User: How does a nanobody grip a surface that mixes flexible, positively charged side chains with small residues on helices? The site is on a probable molybdenum cofactor guanylyltransferase from an Anaerolineae bacterium.

Target sequence: MPDVSCAVLAGGASSRFGRDKALVQLGGQTLIQRVVERLGKVSDDVLIVGNRLERFAGMEVRLVEDMVQGAGALGGVYTAVQACRHRRVLCVACDMPFLDLNLIRYMFLISPGYDVVMPYVRGEAEPLHAIYSKTCAAAIKAALDAGERRIISFLGQVRVRDVREDEIRILDPNLRSFFNLNVPGDLARMEAILEEQKAEA

Starting nanobody: QVQLVESGGGLVQSGDSLRLSCTASGRLSDLDIVGWYRQAPGKRRELVADILNSGDTEYADSVKGRFTISRDNTKDTVYLQMNSLKPEDTAVYYCNAQDLYTAEEYWGKGTQVTVSS

Computed backbone of the complex, before any changes:
């Protein structure tokens, strides 16, 4: 798609899963490599935002250090909005290897007129699979200055397009876009999905 | 600190055109996003149009094809050309600008546009 940016958020405490989620291997590639490659199919401006960026040396992608220390995912979104080339940036977690490219294209298609495009899955916002416009920057900064760390904290200050689950399921019926690495069994499920996809190629 | 001063508002008839201007007290090129919002009585402020330093523009659906935003960095001025005005366009129009480097947002005091039928 022309004139869109994508950012992979790779900040925060890397050891909570027992190892660095971004570097977990799936089918011979790290999770973050898979995410970046997938996003490269829809955007000419893919960046990794986070800390300890030496972990990603050798990847052919822009590496951008968090601009605000200790600010959680909200700080990562702020950095992505500031550093991205285009008006809008899709921010995704580094552990979402099965992003649906048609869902991403749809979210960008409906984004004009809004500051945020926010999916809702099972009644919960998905701020780490959402589009943010540069027009959010002041609202995000105000929230950061007020000590907020959650992305949802600034949404009342901006124009949000909620993407309902029924809209999402038209393009991604199994919600694979939102499958991330939370518990030990998740990796085995990811491996099963990957083998299914290889057998179908 | 940047001050934004709007001009060009007024009372016009349906079908008329107006051109709004917003002049920045500093260098407009330092303001990454500039644009126009409007607020009718009893309604929320809404985006009308904005333009990035790159020249990328966006418009509200209600004004597409009728309004054109432009910026002239040599005059530190952003313009809103409003054609085929309708009574529904009646509002106070506010200039807005954002400096993404500092994350500062600036608002003008507004200019009234009234479109009679």
């Amino acid at each position: 798609m022309p004139d869109v940016s994508c950012a992979v958020l790779a900040g925060g405490a890397s050891s909570r899963f027992g190892r660095d989620k971004a570097l977990v291997q799936l089918g011979g590639q790290t999770l973050i490599q898979r995410v970046v490659e997938r996003l490269g199919k829809v955007s000419d401006d893919v960046l990794i935002v986070g800390n300890r960026l030496e972990r990603f040396a050798g990847m052919e992608v822009r590496l951008v250090e968090d601009m605000v220390q200790g600010a959680g995912a909200l700080g990562g979104v702020y950095t992505a909005v500031q550093a991205c080339r285009h008006r809008r940036v899709l921010c995704v977690a580094c552990d979402m290897p099965f992003l649906d490219l048609n869902l991403i294209r749809y979210m960008f298609l409906i984004s004009p007129g809004y500051d945020v495009v926010m999916p809702y899955v099972r009644g919960e916002a998905e701020p780490l699979h959402a589009i943010y416009s540069k027009t959010c920057a002041a609202a995000i900064k105000a929230a950061l200055d007020a000590g907020e760390r959650r992305i949802i904290s600034f949404l009342g200050q901006v124009r949000v397009r909620d993407v309902r689950e029924d809209e999402i399921r038209i393009l991604d019926p199994n919600l694979r876009s939102f499958f991330n690495l939370n518990v030990p069994g998740d990796l085995a499920r990811m491996e099963a999905i990957l083998e299914e996809q290889k057998a179908e190629a | 600190q940047v001050q934004l001063v709007e001009s060009g508002g007024g009372l016009v008839q349906s079908g008329d055109s107006l051109r709004l201007s917003c002049t920045a007290s500093g260098r407009l090129s330092d303001l990454d996003i500039v644009g126009w919002y409007r607020q009718a009585p009893g309604k929320r402020r809404e985006l009308v149009a904005d333009i990035l330093n790159s020249g990328d523009t966006e418009y509200a659906d209600s004004v597409k094809g009728r309004f054109t935003i432009s910026r002239d960095n040599t005059k530190d001025t952003v313009y809103l050309q409003m054609n085929s005005l309708k009574p529904e366009d009646t509002a106070v129009y506010y200039c807005n600008a954002q400096d993404l480097y500092t994350a500062e947002e600036y608002w003008g005091k507004g200019t009234q546009v009234t479109v009679s039928s």

Advisor: It has to repay the cost of stripping water from charged groups while fitting the shapes between them. Every structure and binding outcome here is computed, not measured. Numbering runs sequentially along each chain, with no antibody scheme.

In the starting model, the binder's CDR2 faces a target loop. Binder Asp50 and Asp56 form salt bridges with target Arg87, and binder Leu52 rests against it. Binder Glu58 touches target Arg87 and Pro112 and pairs with Arg88 on a strand. Along the target's helices, CDR1 Ile33 meets Lys134 and Thr135, CDR3 Leu100 meets Gln82 and Lys134, and CDR3 Ala103 meets Lys141. This design is the first baseline.

User: If the binder took Ile33 to Leu, Leu52 to Met and Glu58 to Ala together, what would you anticipate?

Advisor: A large predicted decline, so the baseline stays. The variant cannot be placed reliably on the target. Alanine cannot keep the salt bridge to target Arg88, while the other substitutions reshape side chains lying against target Lys134, Thr135 and Arg87. Any of them could be responsible.

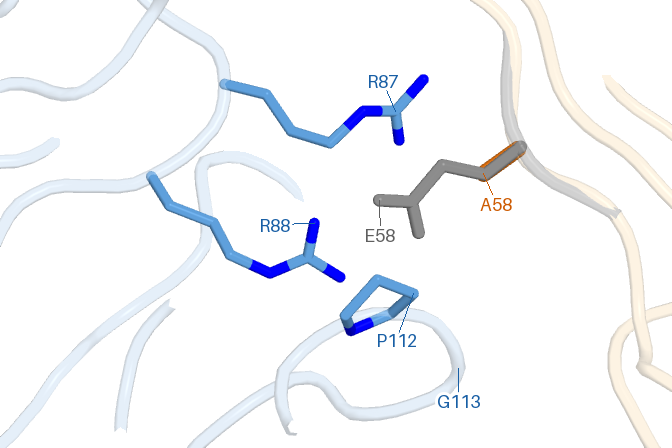
Glu58 to Ala, overlaid on the earlier pose near target Arg87, Arg88, Pro112 and Gly113, with the old side chain gray, the new one orange and target residues blue. Only one of the repeated predictions is pictured each time, with dashes for its possible hydrogen bonds; a bond that most other predictions lack is treated as absent in the text.

User: Assume binder Leu52 to Asp is introduced alone. Is binding predicted to drop?

Advisor: Yes, it is predicted to drop steeply, and no dependable pose emerges. An acid beside target Arg87 sounds attractive, but binder Asp50 and Asp56 already pair with that arginine. Another probably crowds negative charge together while removing leucine's nonpolar contact.

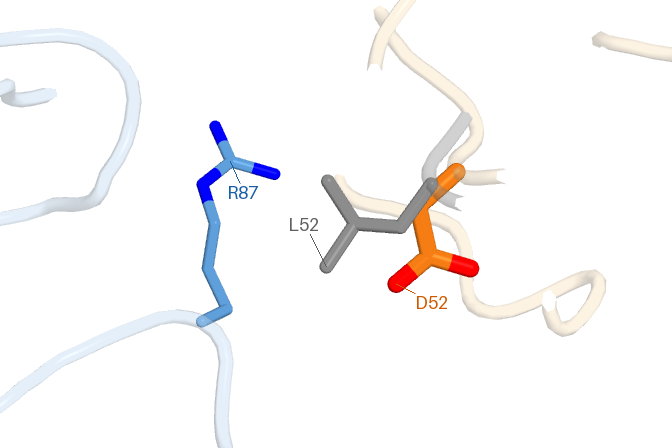
Leu52 to Asp beside target Arg87.

User: Should I worry about combining Asp30 to Ser, Ile33 to Val and Leu100 to Thr in the binder?

Advisor: No, this should enhance predicted binding, and the variant becomes the baseline. In CDR1, position 30 has no lasting target contact either way, and the smaller Val33 still meets target Lys134 and Thr135. Thr100 keeps the backbone hydrogen bond to target Gln82 but gives up leucine's contact with Lys134.

Meanwhile, binder Gln98 in CDR3 gains hydrogen bonds to the backbone of target Lys134 and Ala138, and settles against Ala138. Smaller neighbours may let it approach the helix, though no single substitution can be credited.

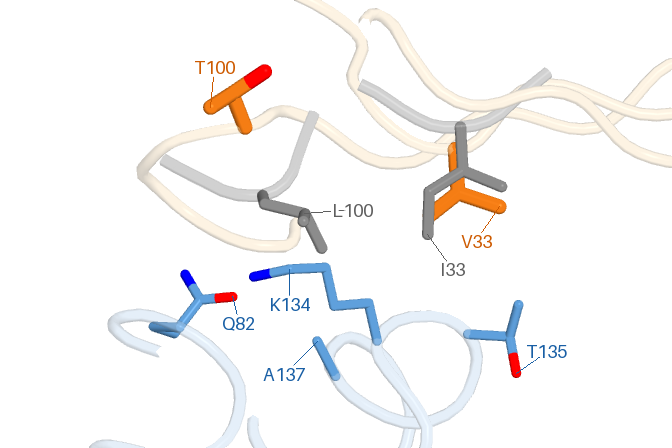
Ile33 to Val and Leu100 to Thr, with target Gln82, Lys134, Thr135 and Ala137.

User: What is binder Leu52 to Asp likely to do on this baseline?

Advisor: Likely diminish binding severely, again with no trustworthy pose. Leu52 still lies against target Arg87, and the changes in the other loops apparently do nothing to make a short, charged replacement acceptable.

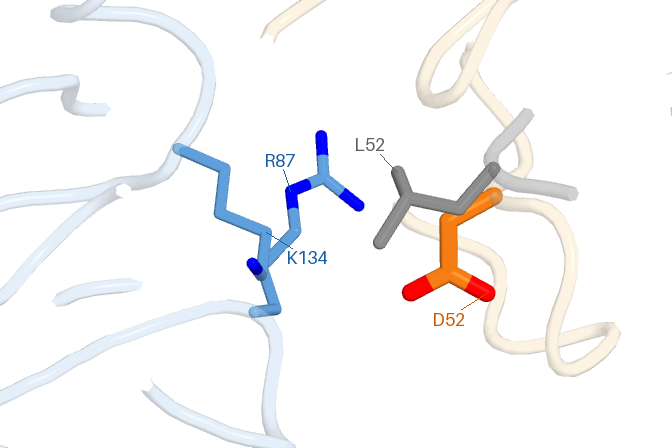
Leu52 to Asp near target Arg87 and Lys134.

User: Is binder Gln98 to His likely to hurt the interaction?

Advisor: Yes, it is predicted to hurt, so glutamine stays. Histidine keeps the contact with target Thr135 but loses the hydrogen bonds to the Lys134 and Ala138 backbone, along with the packing on Ala138. Binder Val33 also loses target Lys134, and binder Glu105 loses Ala138. A rigid ring probably cannot put its polar atoms where the flexible amide reaches in this pose.

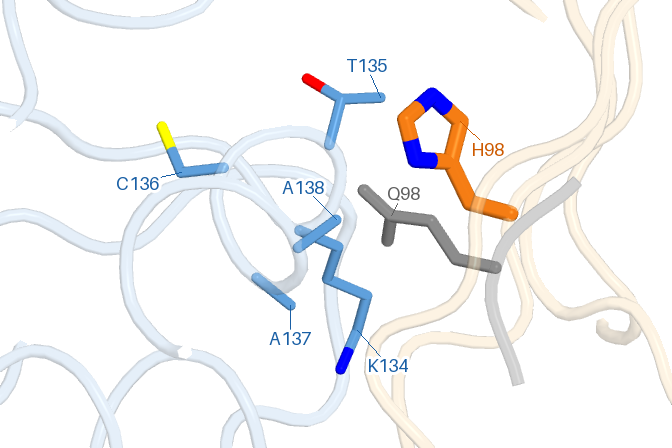
Gln98 to His beside target Lys134, Thr135, Cys136, Ala137 and Ala138.

User: If you tried binder Leu52 to Phe, what outcome would you expect?

Advisor: A large decline in predicted binding. The modelling finds no convincing way to seat this variant. Phenylalanine preserves the nonpolar character of the contact with target Arg87, so greasiness alone seems insufficient. Its broad, flat ring may not fit where leucine does.

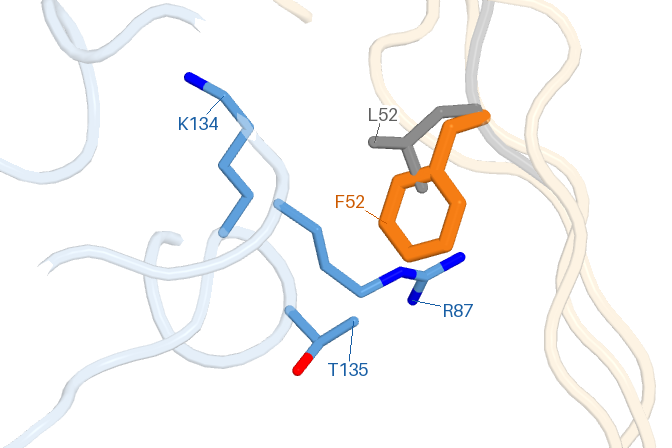
Leu52 to Phe, overlaid on the earlier pose near target Arg87, Lys134 and Thr135.

User: Assume Thr102 to Pro is introduced in the binder's CDR3. Does predicted binding drop?

Advisor: Yes, sharply, and the baseline stands. Thr102 only grazes target Tyr78 and Lys141, and proline makes no persistent contact. The larger changes are elsewhere: binder Gln98 loses its hydrogen bonds to the target backbone, and binder Val33 loses target Lys134. Binder Thr100 gains target Ala137, and binder Tyr101 gains Met67 and Gln82, but that does not compensate. Proline restricts the backbone and lacks an amide hydrogen, so it may bend the loop unfavourably.

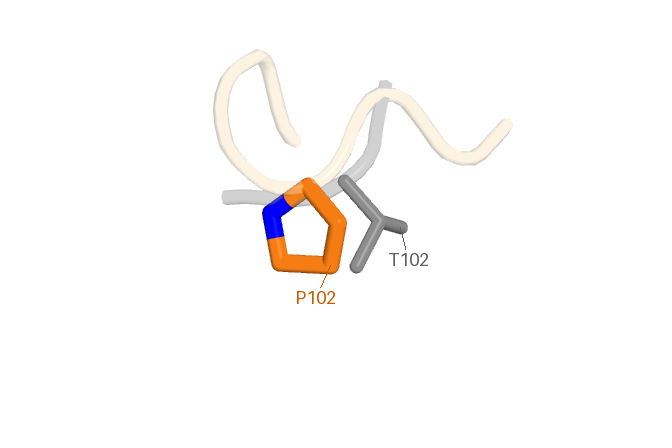
Thr102 to Pro, with no target residue near enough to be drawn.

User: I'm worried that binder Ala103 to Gly might wreck binding. Should I be?

Advisor: No, it is predicted to enhance binding greatly, and this variant becomes the baseline. Ala103 rests on target Ala137 and Lys141, whereas glycine only brushes Ala138, Lys141 and Ala142. The pose shifts, and binder Thr100 gains a backbone hydrogen bond to target Tyr78, a further hydrogen bond to Gln82 and packing against Ala137.

There are costs. Binder Val33 and Gln98 lose their contact and hydrogen bond, respectively, with target Lys134, and binder Glu58 loses a salt bridge it has been making with target Arg87. Removing the methyl group, or freeing the backbone, plausibly lets CDR3 sit better against the helices.

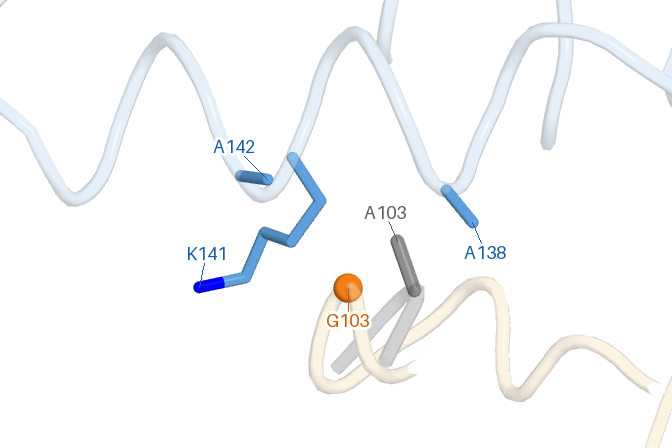
Ala103 to Gly, with the old binder overlaid on the new pose near target Ala138, Lys141 and Ala142.

User: What is binder Asp56 to Thr likely to do?

Advisor: Likely weaken binding a great deal, according to the prediction. Threonine retains the backbone hydrogen bond to target Arg87, but the salt bridge and packing with that residue disappear. This suggests that the carboxylate matters, since a neutral hydroxyl cannot offer the same charge pairing. Asp56 stays.

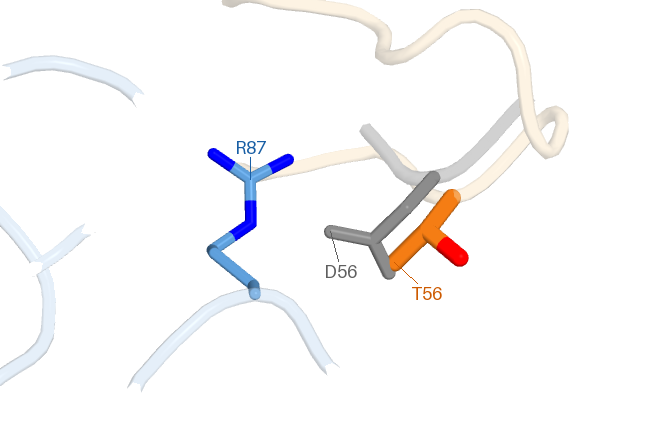
Asp56 to Thr beside target Arg87.

User: Would Asp56 to Trp, Gln98 to Asp and Tyr101 to Asn in the binder hurt the interaction?

Advisor: Yes, they are predicted to hurt it badly, leaving no credible pose. Tryptophan removes the charge that pairs with target Arg87, aspartate puts a charge where glutamine meets target Ala138, and asparagine removes the ring lying against target Met67 and Gln82. Losing Asp56 could be enough, given the threonine result, but the effects cannot be separated.

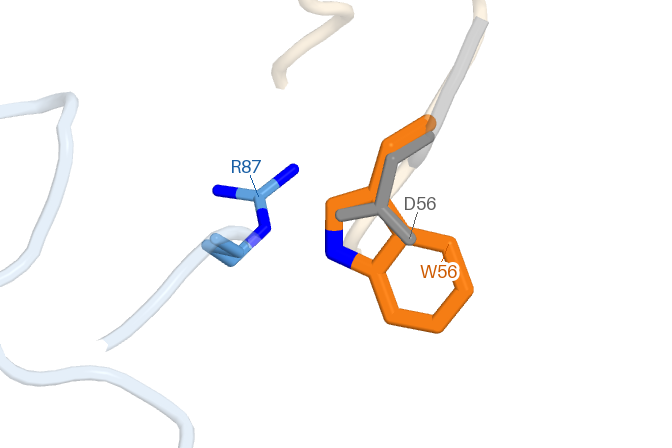
Asp56 to Trp, overlaid on the earlier pose beside target Arg87.

User: If you tried binder Leu52 to Phe now that the pose has shifted, what would you anticipate?

Advisor: Again a large predicted decline, without a settled binding position. In this baseline, Leu52 touches both target Arg87 and Lys134. Leucine presumably fits against their hydrocarbon stems, and the shift seems to offer the ring no better home.

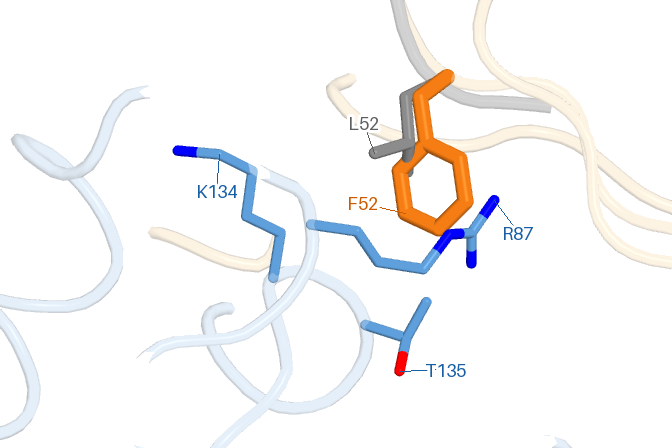
Leu52 to Phe, overlaid on the earlier pose near target Arg87, Lys134 and Thr135.

User: Assume binder Tyr101 to Phe is introduced. Is binding predicted to drop?

Advisor: No, it is predicted to stay about level. The ring still lies against target Gln82, although the contact with Met67 goes. The hydroxyl therefore seems to contribute little. With no clear gain, the baseline keeps tyrosine.

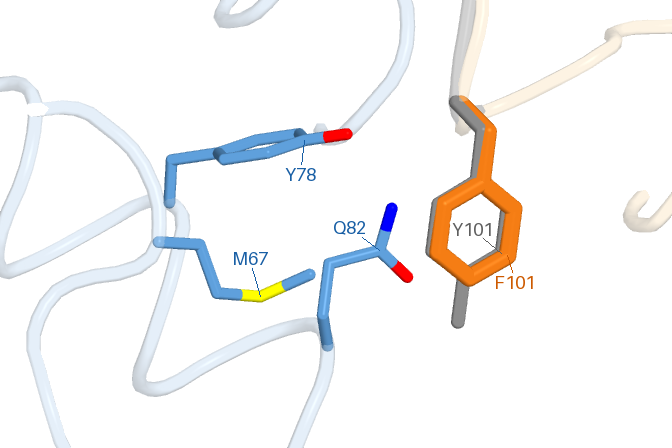
Tyr101 to Phe near target Met67, Tyr78 and Gln82.

User: Should I be concerned about Asp50 to Glu, Glu58 to Trp and Thr100 to Ile together in the binder?

Advisor: Yes, binding is predicted to worsen greatly, and the variant finds no reliable placement. Glu50 keeps the charge but lengthens a side chain already paired with target Arg87. Trp58 cannot form the salt bridge to target Arg88, and replaces a residue that also hydrogen bonds to the Gly113 backbone. Ile100 lacks threonine's hydroxyl for bonding to target Gln82. Which matters most is unresolved.

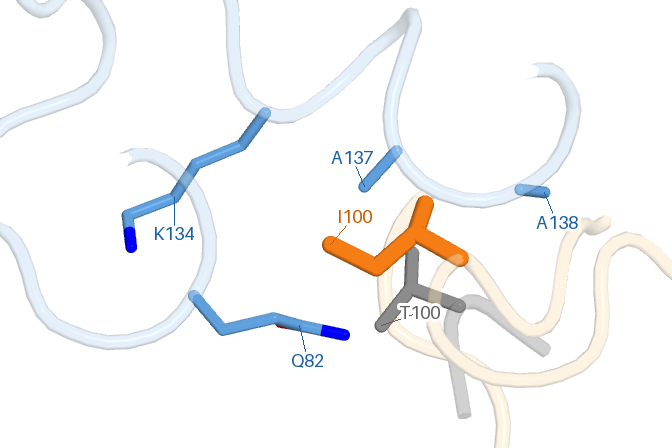
Thr100 to Ile, overlaid on the earlier pose near target Gln82, Lys134, Ala137 and Ala138.

User: What are binder Leu52 to Pro, Thr100 to Ser and Thr102 to Ile likely to do?

Advisor: Likely diminish binding heavily, as no well-defined complex is predicted. Proline replaces leucine's reach toward target Arg87 and Lys134 with a backbone constraint. Serine keeps a hydroxyl but lacks the methyl that may meet target Ala137. Isoleucine adds bulk where threonine only skims target Lys141 and Asp145. Position 52 is a reasonable suspect, so this says little about serine alone.

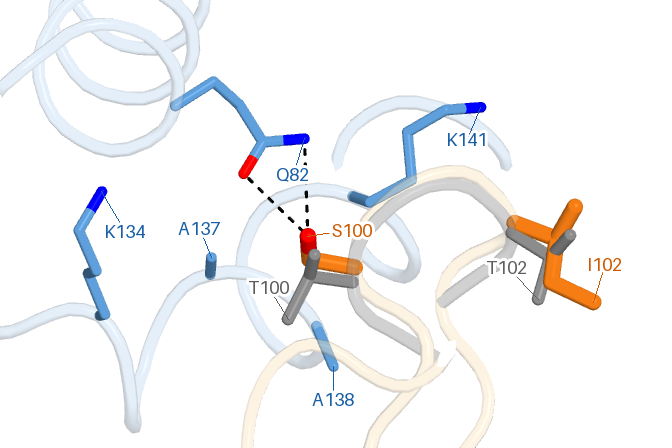
Thr100 to Ser and Thr102 to Ile, with target Gln82, Lys134, Ala137, Ala138 and Lys141.

User: Are Leu52 to Asp, Gln98 to His and Thr100 to Leu in the binder likely to hurt?

Advisor: Yes, the predicted loss is large, and the pose is left uncertain. Asp52 and His98 each fare poorly alone on earlier baselines. Here they replace residues touching target Arg87, Lys134 and Ala138, while restoring Leu100 removes a hydroxyl beside target Gln82. Leucine's own share cannot be isolated.

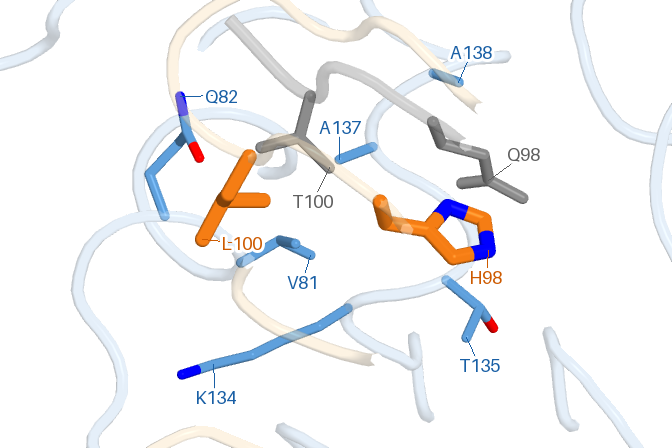
Thr100 to Leu and Gln98 to His, with target Val81, Gln82, Lys134, Thr135, Ala137 and Ala138.

User: Which design comes out best overall?

Advisor: The one carrying Asp30 to Ser, Ile33 to Val, Leu100 to Thr and Ala103 to Gly. It is predicted to bind far better than the start, with a confidently modelled interface.

Final nanobody: QVQLVESGGGLVQSGDSLRLSCTASGRLSSLDVVGWYRQAPGKRRELVADILNSGDTEYADSVKGRFTISRDNTKDTVYLQMNSLKPEDTAVYYCNAQDTYTGEEYWGKGTQVTVSS

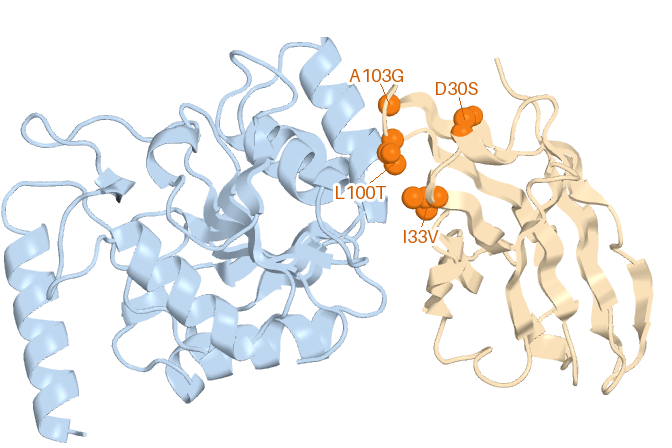
The whole final complex, with the target pale blue, the binder pale orange and side chains that differ from the start as orange spheres.

User: So what does this target want from a binder?

Advisor: The predictions favor an acidic CDR2 around a leucine. Binder Asp50 and Asp56 pair with target Arg87, binder Glu58 pairs with Arg88, and binder Leu52 fits against Arg87 and Lys134. Single substitutions support Asp56 and Leu52 most directly.

Against the helices, they favor a compact, flexible CDR3: Gly103 for room, Thr100 for hydrogen bonds to target Tyr78 and Gln82, Gln98 against target Ala138, and either tyrosine or phenylalanine at 101. Binder Val33 on target Thr135 and framework Leu47 on target Arg159 complete the interface, though neither is tested alone.

They disfavor an acid or a bulky ring at binder position 52, loss of the charge at 56, histidine at 98 and proline at 102.